Researcher: The target is a bacterial metallopeptidase family protein, possibly a single domain of it: MMTFEVFEETALEIAETFPEDLFQELNGGIMVRRHRRLHPAAQDHDLFVLGEYHVDRFLGRFIVLYYGSFELCFGYSSEEELRERIRKVLLHEFRHHLESLAGEYDLEIEDAVEISQYRYQKQIQKDLTESISGGRIDTADF

The starting design is a 65-residue minibinder: GVLIPATPENDIAALKKLLAKTKSKILRKAIKALIALFEDAMKTPDFGLYDDGDGNTVPRLQKNQ

Predicted complex (target, then binder):
């Protein structure tokens, strides 16, 4: 796994290859955090955020990458695989940036089916585990 | 919530939809540039990114074995 410092340098290097047109009004730039970020919908501490796009009154528009989440999820990946994953996450966050500039907000839960399926599968596993073995509530996954 | 696959194909489709309703010449240029970058990203295998619909990108959900 890359160190945080190498990861941050790599992310910024990749972003420098992107056309300047993408950076319109991205006045907060790209921020890289050391910490992992647990997704708010995670029930078993098993869903981590890799990247985010934010609009803030004071900081403006910016992208965040979470090194800790990449380390946790892809710690065994080669440097070339990590570069590609960083690149794809960045490209996806730039889609959100352009949607925000166009006045289109992807605030709908278009991914509601996947998170609902995630929660449903976790609940089914928890119910099955509890009915068969008495369950380990704090360790049962579905 | 539902996670939507954040594949280059899905992002290109979303960007083309955005382009169709965008009038600003400056923004249209940016959208076209990003589509081209995603077309380049299609040359490598997808690794299971998802969008939560709230501006967060997450990896593939883990499945029980």
């Amino acid at each position: 796994m890359m160190t945080f410092e190498v990861f941050e340098e790599t992310a910024l290097e990749i972003a420098e290859t992107f056309p300047e047109d993408l950076f319109q009004e991205l006045n907060g730039g790209i921020m890289v955090r050391r910490h992992r970020r647990l997704h708010p919908a995670a029930q078993d501490h098993d869903l981590f955020v890799l990247g985010e796009y934010h609009v803030d009154r004071f900081l403006g528009r910016f992208i965040v990458l979470y090194y800790g989440s990449f380390e946790l999820c892809f710690g065994y990946s080669s440097e070339e695989e990590l570069r590609e994953r960083i690149r794809k996450v960045l490209l996806h966050e730039f889609r959100h940036h352009l949607e925000s500039l166009a006045g289109e907000y992807d605030l709908e839960i278009e991914d509601a089916v996947e998170i609902s399926q995630y929660r449903y599968q976790k609940q089914i596993q928890k119910d099955l585990t509890e009915s068969i073995s008495g369950g380990r509530i704090d360790t049962a996954d579905f | 919530g539902v996670l939507i696959p954040a594949t280059p194909e899905n992002d290109i489709a979303a960007l083309k939809k955005l382009l169709a309703k965008t009038k600003s010449k400056i923004l249209r240029k940016a959208i076209k540039a990003l589509i081209a970058l995603f077309e380049d990203a299609m040359k490598t295998p997808d690794f299971g990114l998802y969008d939560d619909g709230d501006g967060n990108t997450v990896p593939r959900l883990q499945k029980n074995q």

Where does it sit?

Modeller: Its two helices lie against a largely hydrophobic target surface that includes F18, L22, L91, F94 and L98. Its loops pass the target's K88 and H92, and a short strand pairs with the target strand around L50. All structures and changes in binding here are computed, not measured. Edits are always to the binder, and the contact partners named are the target's.

Researcher: Take F47->Y + L49->F, both in the loop after helix 2. F47 rests against F74, R85 and K88, and L49 against K88 and V89. Will the target be bound less tightly?

Modeller: No, about equally tightly, by prediction. The pose shifts, and Y47 only grazes R85, while F49 meets L50, F74, R85 and V89. One ring may make up for what the other loses. The starting design remains the running best.

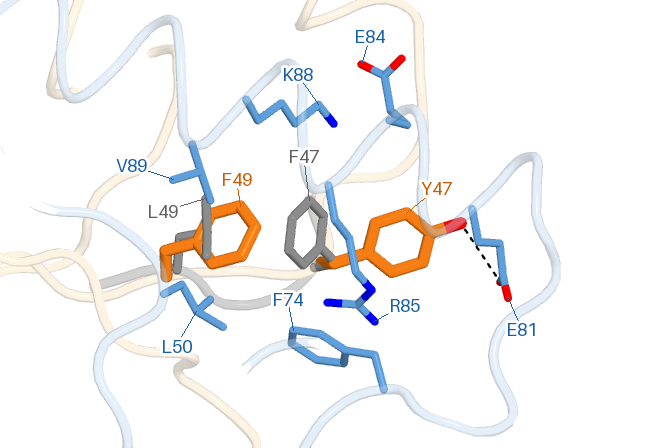
L49->F and F47->Y near target F74, R85, K88 and V89, with old side chains gray, new ones orange and target residues blue. The close-ups each come from a single predicted structure, whose polar contacts are dashed; the discussion ignores those that don't recur across predictions.

Researcher: In V2->L + L27->S, V2 only brushes I115, while L27 in helix 2 lies on L98, L101 and A102. Is the binder rendered less effective?

Modeller: No, it is predicted to be about equally effective. L2 finds no lasting partner and S27 just skims Q24. The leucine's packing at 27 seems dispensable.

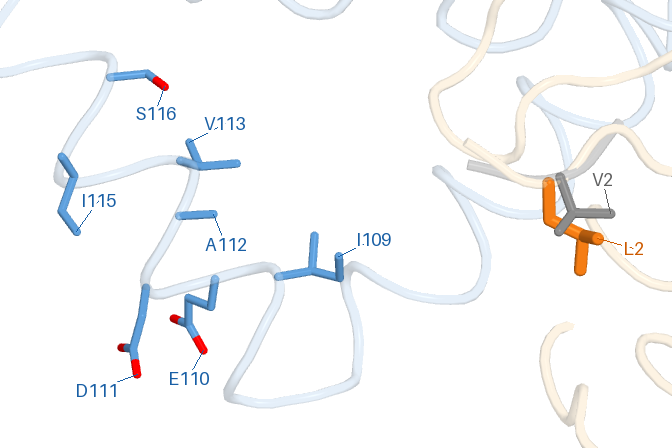
V2->L beside the target stretch from I109 to S116.

Researcher: What about A30->T + P59->G? A30 in helix 2 touches D21 and L98, and P59 in the strand touches L50. Is binding preserved?

Modeller: Preserved and improved, in the prediction, so this becomes the running best. T30 adds contact with L22, and G59 forms a backbone hydrogen bond with F48. Proline lacks a backbone NH, so replacing it plausibly extends the strand pairing, though either edit could contribute. The pose also shifts: binder L3, S24 and D46 gain contacts, while binder K29, A33 and F47 lose some.

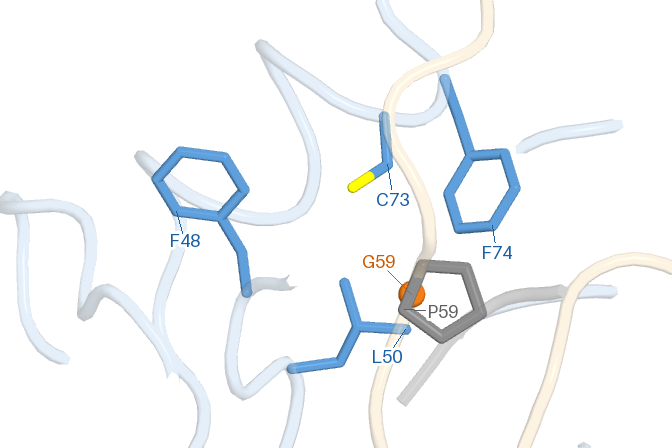
P59->G with target F48, L50, C73 and F74.

Researcher: Near the C-terminus, Q62 hydrogen-bonds to Y76 and N64 grazes target D46. Choose a label for Q62->K + N64->Q: beneficial, detrimental or neutral.

Modeller: Neutral, as modelled. Neither new side chain holds a steady contact, which suggests the bond to Y76 is worth little.

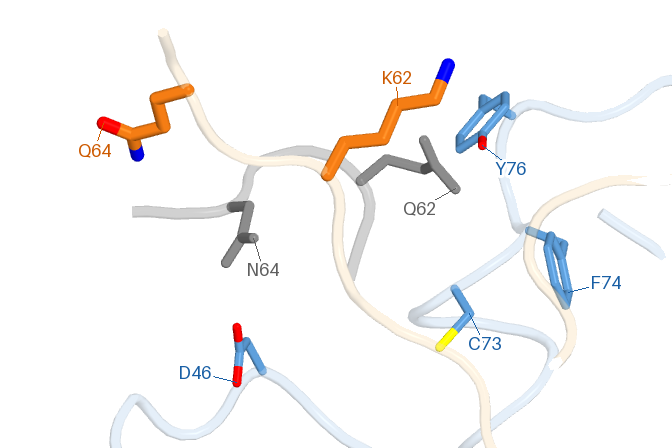
Q62->K and N64->Q with target D46, C73, F74 and Y76.

Researcher: F38 in helix 2 sits against L91, and F47 now hydrogen-bonds to R85 through the backbone. Would you keep or drop F38->Y + F47->R?

Modeller: Drop it; predicted binding suffers badly. Y38 stays on L91 and adds hydrogen bonds to the backbone of L91 and H92, and R47 retains the bond to R85, so the contacts don't explain the loss. Burying a hydroxyl may be costly, as may a positive charge near R85 and K88.

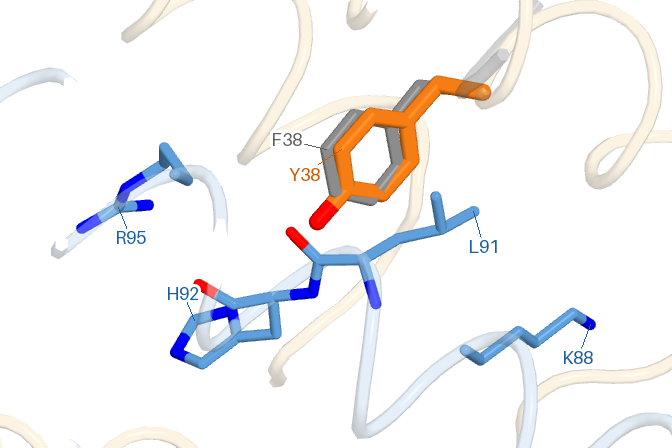
F38->Y with target K88, L91, H92 and R95.

Researcher: Binder D46, in a loop, forms a salt bridge with K88, and Q62 bonds to Y76. After D46->E + Q62->R, is the target bound more or less avidly?

Modeller: Apparently neither; computed binding looks unchanged. The longer E46 bridges to both R85 and K88, and R62 leans on Y76 without the hydrogen bond. Surface salt bridges compete with water, which may be why another brings no evident gain.

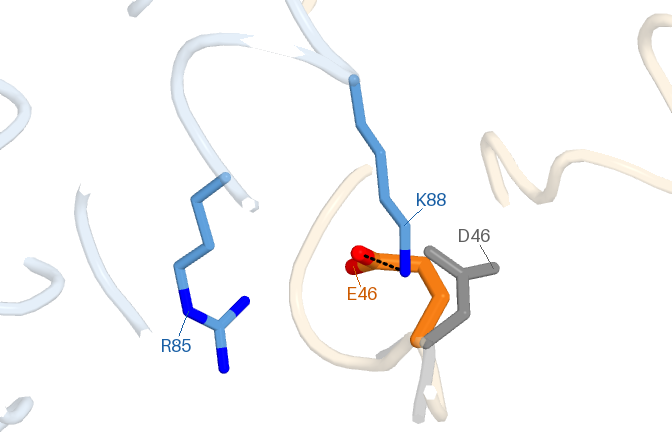
D46->E with target R85 and K88.

Researcher: A41 in helix 2 touches K88, and G55, just before the strand, pairs its backbone with Y53. Will the target be bound less tightly after A41->G + G55->A?

Modeller: Yes, far less tightly, the prediction says. The pose shifts, G41 merely skims E84 and R87, and A55 loses the pairing, grazing L50 and E114. Binder D11 leaves H92 and comes near the like-charged E110. Glycine may weaken the helix, or the turn may need a backbone shape that alanine resists.

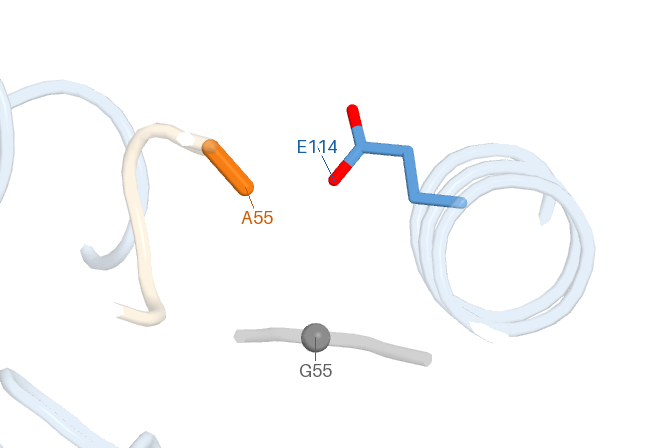
G55->A with target E114, the old binder laid onto the new pose.

Researcher: S24, between the helices, touches Y105. L34 in helix 2 nestles among L22, L91, F94, R95 and L98. Does S24->G + L34->F make the binder less effective?

Modeller: Yes, less effective in the model. G24 leaves Y105 and only brushes L107 and D111. F34 keeps the leucine's neighbours, but binder T30 loses L98, so the ring may be too bulky for this pocket. The glycine could share the blame.

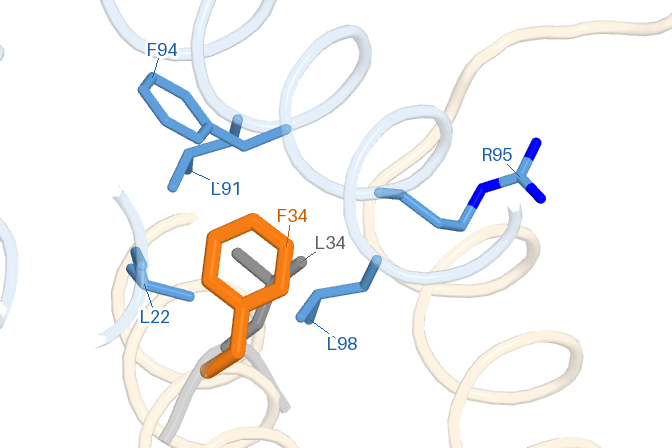
L34->F among target L22, L91, F94, R95 and L98.

Researcher: D11 in helix 1 hydrogen-bonds to H92 and forms a salt bridge with R95, while F47 has its backbone bond to R85. Is binding preserved in the D11->W + F47->Q variant?

Modeller: No, it's predicted to be greatly reduced. W11 touches H92 but makes neither polar interaction, and binder A14 loses R95. Q47 keeps the backbone bond. Losing the acid is a likely cause, though both variants without a ring at 47 fare very poorly.

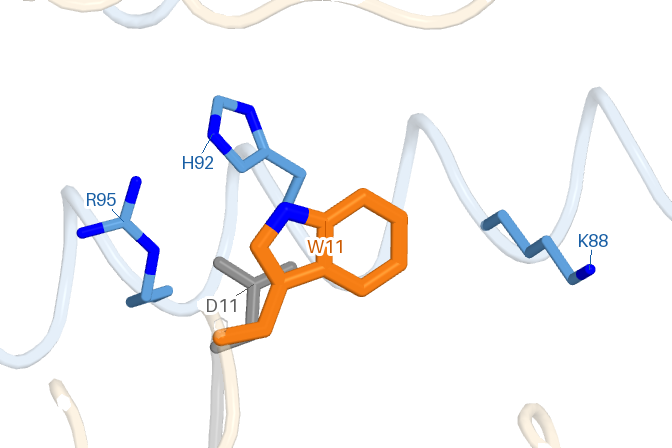
D11->W with target K88, H92 and R95.

Researcher: A6, in the N-terminal loop, lies against H92, and Q62 bonds to Y76. Which label fits A6->T + Q62->V?

Modeller: Detrimental, by prediction. T6 adds a hydrogen bond to H92, and V62 has no stable partner. Lysine at 62 also gives up Y76 without evident cost, so suspicion leans toward threonine crowding H92, but the contacts don't settle it.

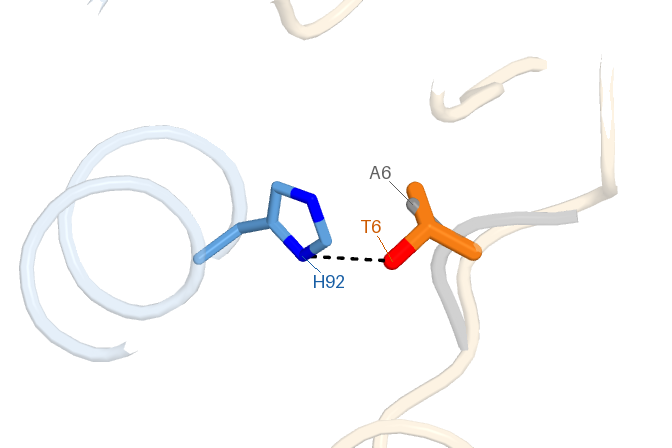
A6->T beside target H92.

Researcher: L37 in helix 2 covers F18, P19 and L91, and L49 now touches F74 and V89. Keep or drop L37->A + L49->E?

Modeller: Drop it; modelled binding suffers. A37 reaches only L91. E49 stays by F74 and gains a salt bridge with R85, but leaves V89. Both edits give up hydrophobic packing, which the new charge pair probably cannot repay.

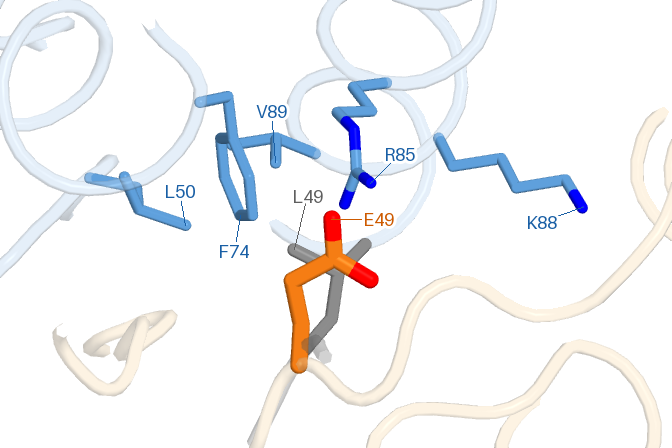
L49->E with target L50, F74, R85, K88 and V89.

Researcher: L18 in helix 1 rests on L98, E99 and A102, and L37 on F18, P19 and L91. Does the L18->V + L37->F variant bind more or less avidly?

Modeller: Neither, it seems; predicted binding holds about level. V18 only grazes E99 and A102, while F37 keeps all the leucine's partners. Position 37 appears to have room for a ring, and the packing at 18 seems inessential, unless the edits offset each other.

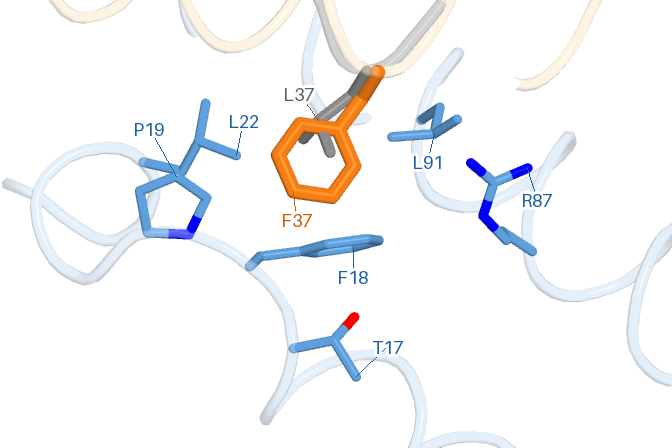
L37->F with target F18, P19, L22 and L91.

Researcher: I26 in helix 2 just brushes Q24. D51, in a loop, hydrogen-bonds to H92 and forms a salt bridge with R95. Will I26->F + D51->E loosen binding?

Modeller: No, it is expected to be about as tight. F26 settles against D21 and Q24, and E51 reproduces the aspartate's interactions, so either acid seems to serve. Binder G55 trades its bond with Y53 for one with H96, so that pairing alone may not be essential.

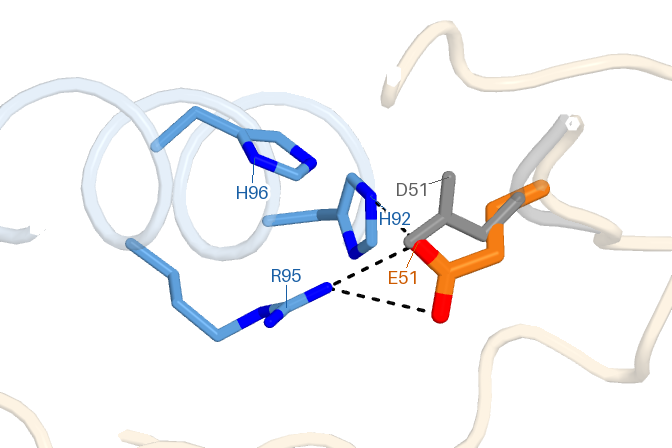
D51->E with target H92, R95 and H96.

Researcher: L34 sits in its pocket by L22, F94 and L98, and N56 in the strand touches V49. Does L34->F + N56->Y render the binder less effective?

Modeller: Yes, much less effective, as computed. Y56 keeps V49, reaches E52 and hydrogen-bonds to R37, but binder S24, T30 and D46 lose contacts. Both F34 variants pull T30 off L98, which supports crowding, though the tyrosine may add to the loss.

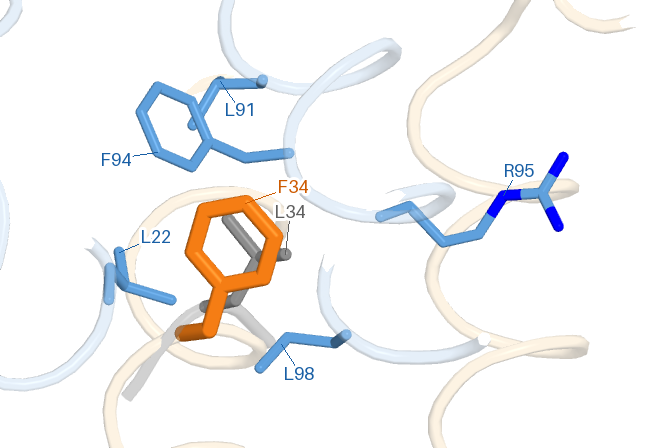
L34->F among target L22, L91, F94, R95 and L98, the old binder laid onto the new pose.

Researcher: With F38 starting against L91 and N56 against V49, is binding preserved in F38->Y + N56->H?

Modeller: No, the prediction has it reduced. Y38 again bonds to the backbone of L91 and H92, and H56 keeps V49 while adding a hydrogen bond to E52. The contacts offer no clear cause. Both Y38 variants lose ground, so this spot may prefer a wholly nonpolar ring.

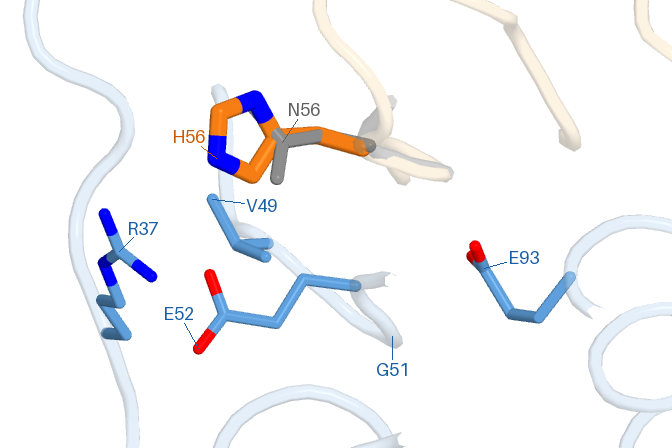
N56->H with target R37, V49, G51, E52 and E93.

Researcher: A14 in helix 1 touches R95, and L27 now lies on L101, A102 and Y105. How would you label A14->V + L27->M?

Modeller: Neutral, in the model. V14 adds E99, M27 exchanges Y105 for L98, and binder S24 loses Y105. With serine tolerated too, position 27 looks permissive.

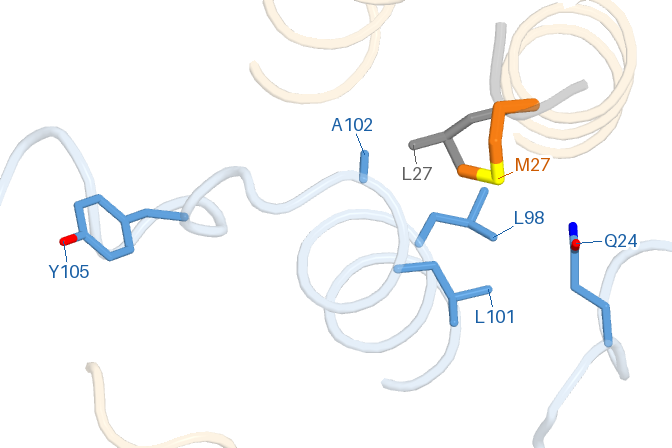
L27->M with target Q24, L98, L101, A102 and Y105.

Researcher: L49 touches F74 and V89, and N56 touches V49. Would you keep or drop L49->F + N56->G?

Modeller: Drop it; binding is predicted to suffer. F49 meets L50, K88 and V89, while G56 leaves V49 and only skims G51, E52 and E93. Binder T57 loses a backbone bond to E93, and binder D46 loses K88. F49 was tolerated earlier, albeit in another setting, so I suspect glycine loosens the strand.

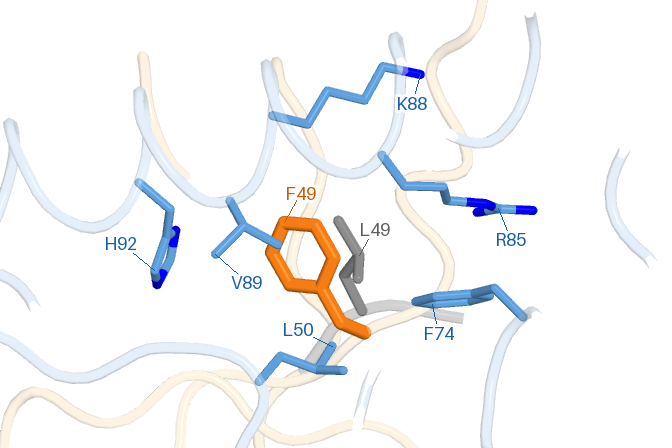
L49->F with target L50, F74, R85, K88, V89 and H92.

Researcher: I4, near the N-terminus, now has no steady partner, and G59 pairs its backbone with F48. After I4->T + G59->T, is the target bound more or less avidly?

Modeller: More avidly, the prediction suggests, and this becomes the running best. T4 is likewise without a partner. T59 keeps the backbone bond and adds packing against L50, C73 and F74, while binder F47 regains F74 and K88 and binder D46 loses its salt bridge. Threonine suits strands and fills space that glycine leaves empty, making it the likelier contributor, though neither edit is tested alone.

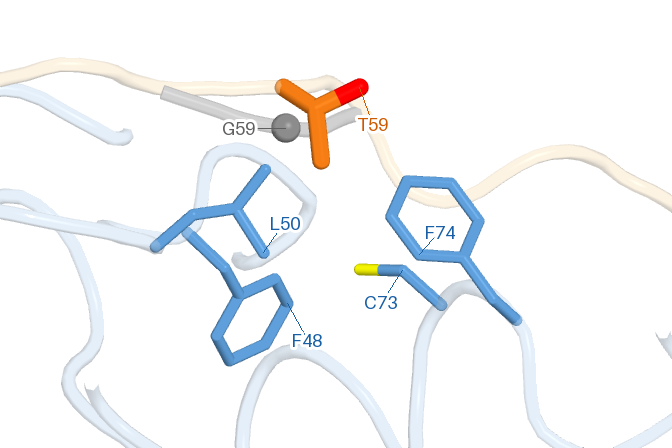
G59->T with target F48, L50, C73 and F74.

Researcher: Which design is best overall?

Modeller: That one, carrying I4->T + A30->T + P59->T relative to the start. It has a confidently modelled interface and is predicted to bind far better than the starting design: GVLTPATPENDIAALKKLLAKTKSKILRKTIKALIALFEDAMKTPDFGLYDDGDGNTVTRLQKNQ

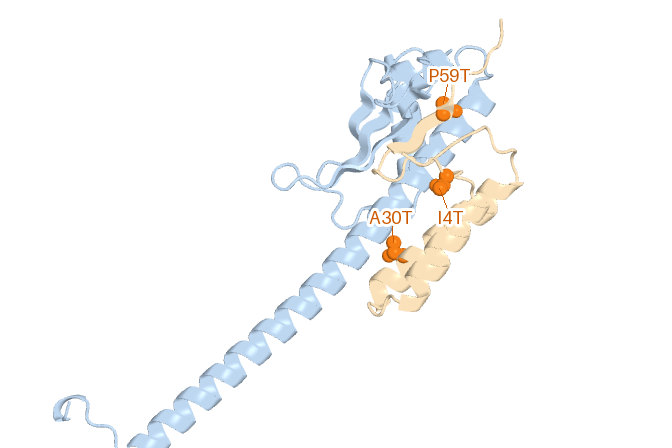
The final complex, target pale blue and binder pale orange, with side chains that differ from the start as orange spheres.

Researcher: So what does this target want from a binder?

Modeller: Edits came in pairs, so each preference is an inference. The predictions favor a binder strand paired with target F48, L50 and G51, with a backbone NH and a compact side chain such as threonine at 59, preceded by the original G55 and N56. On binder helix 2, they favor threonine at 30, leucine at 34, leucine or phenylalanine at 37, phenylalanine at 38 and alanine at 41, lying along the target surface from L22 and L98 to K88. They also favor acids at binder 11 and 51 facing target H92 and R95, alanine at 6, a ring at 47 and a hydrophobic side chain at 49.

They disfavor proline at binder 59, a ring at 34, tyrosine at 38, and giving up hydrophobic packing for surface charge. Extra hydrogen bonds and salt bridges alone are no reliable sign of better predicted binding.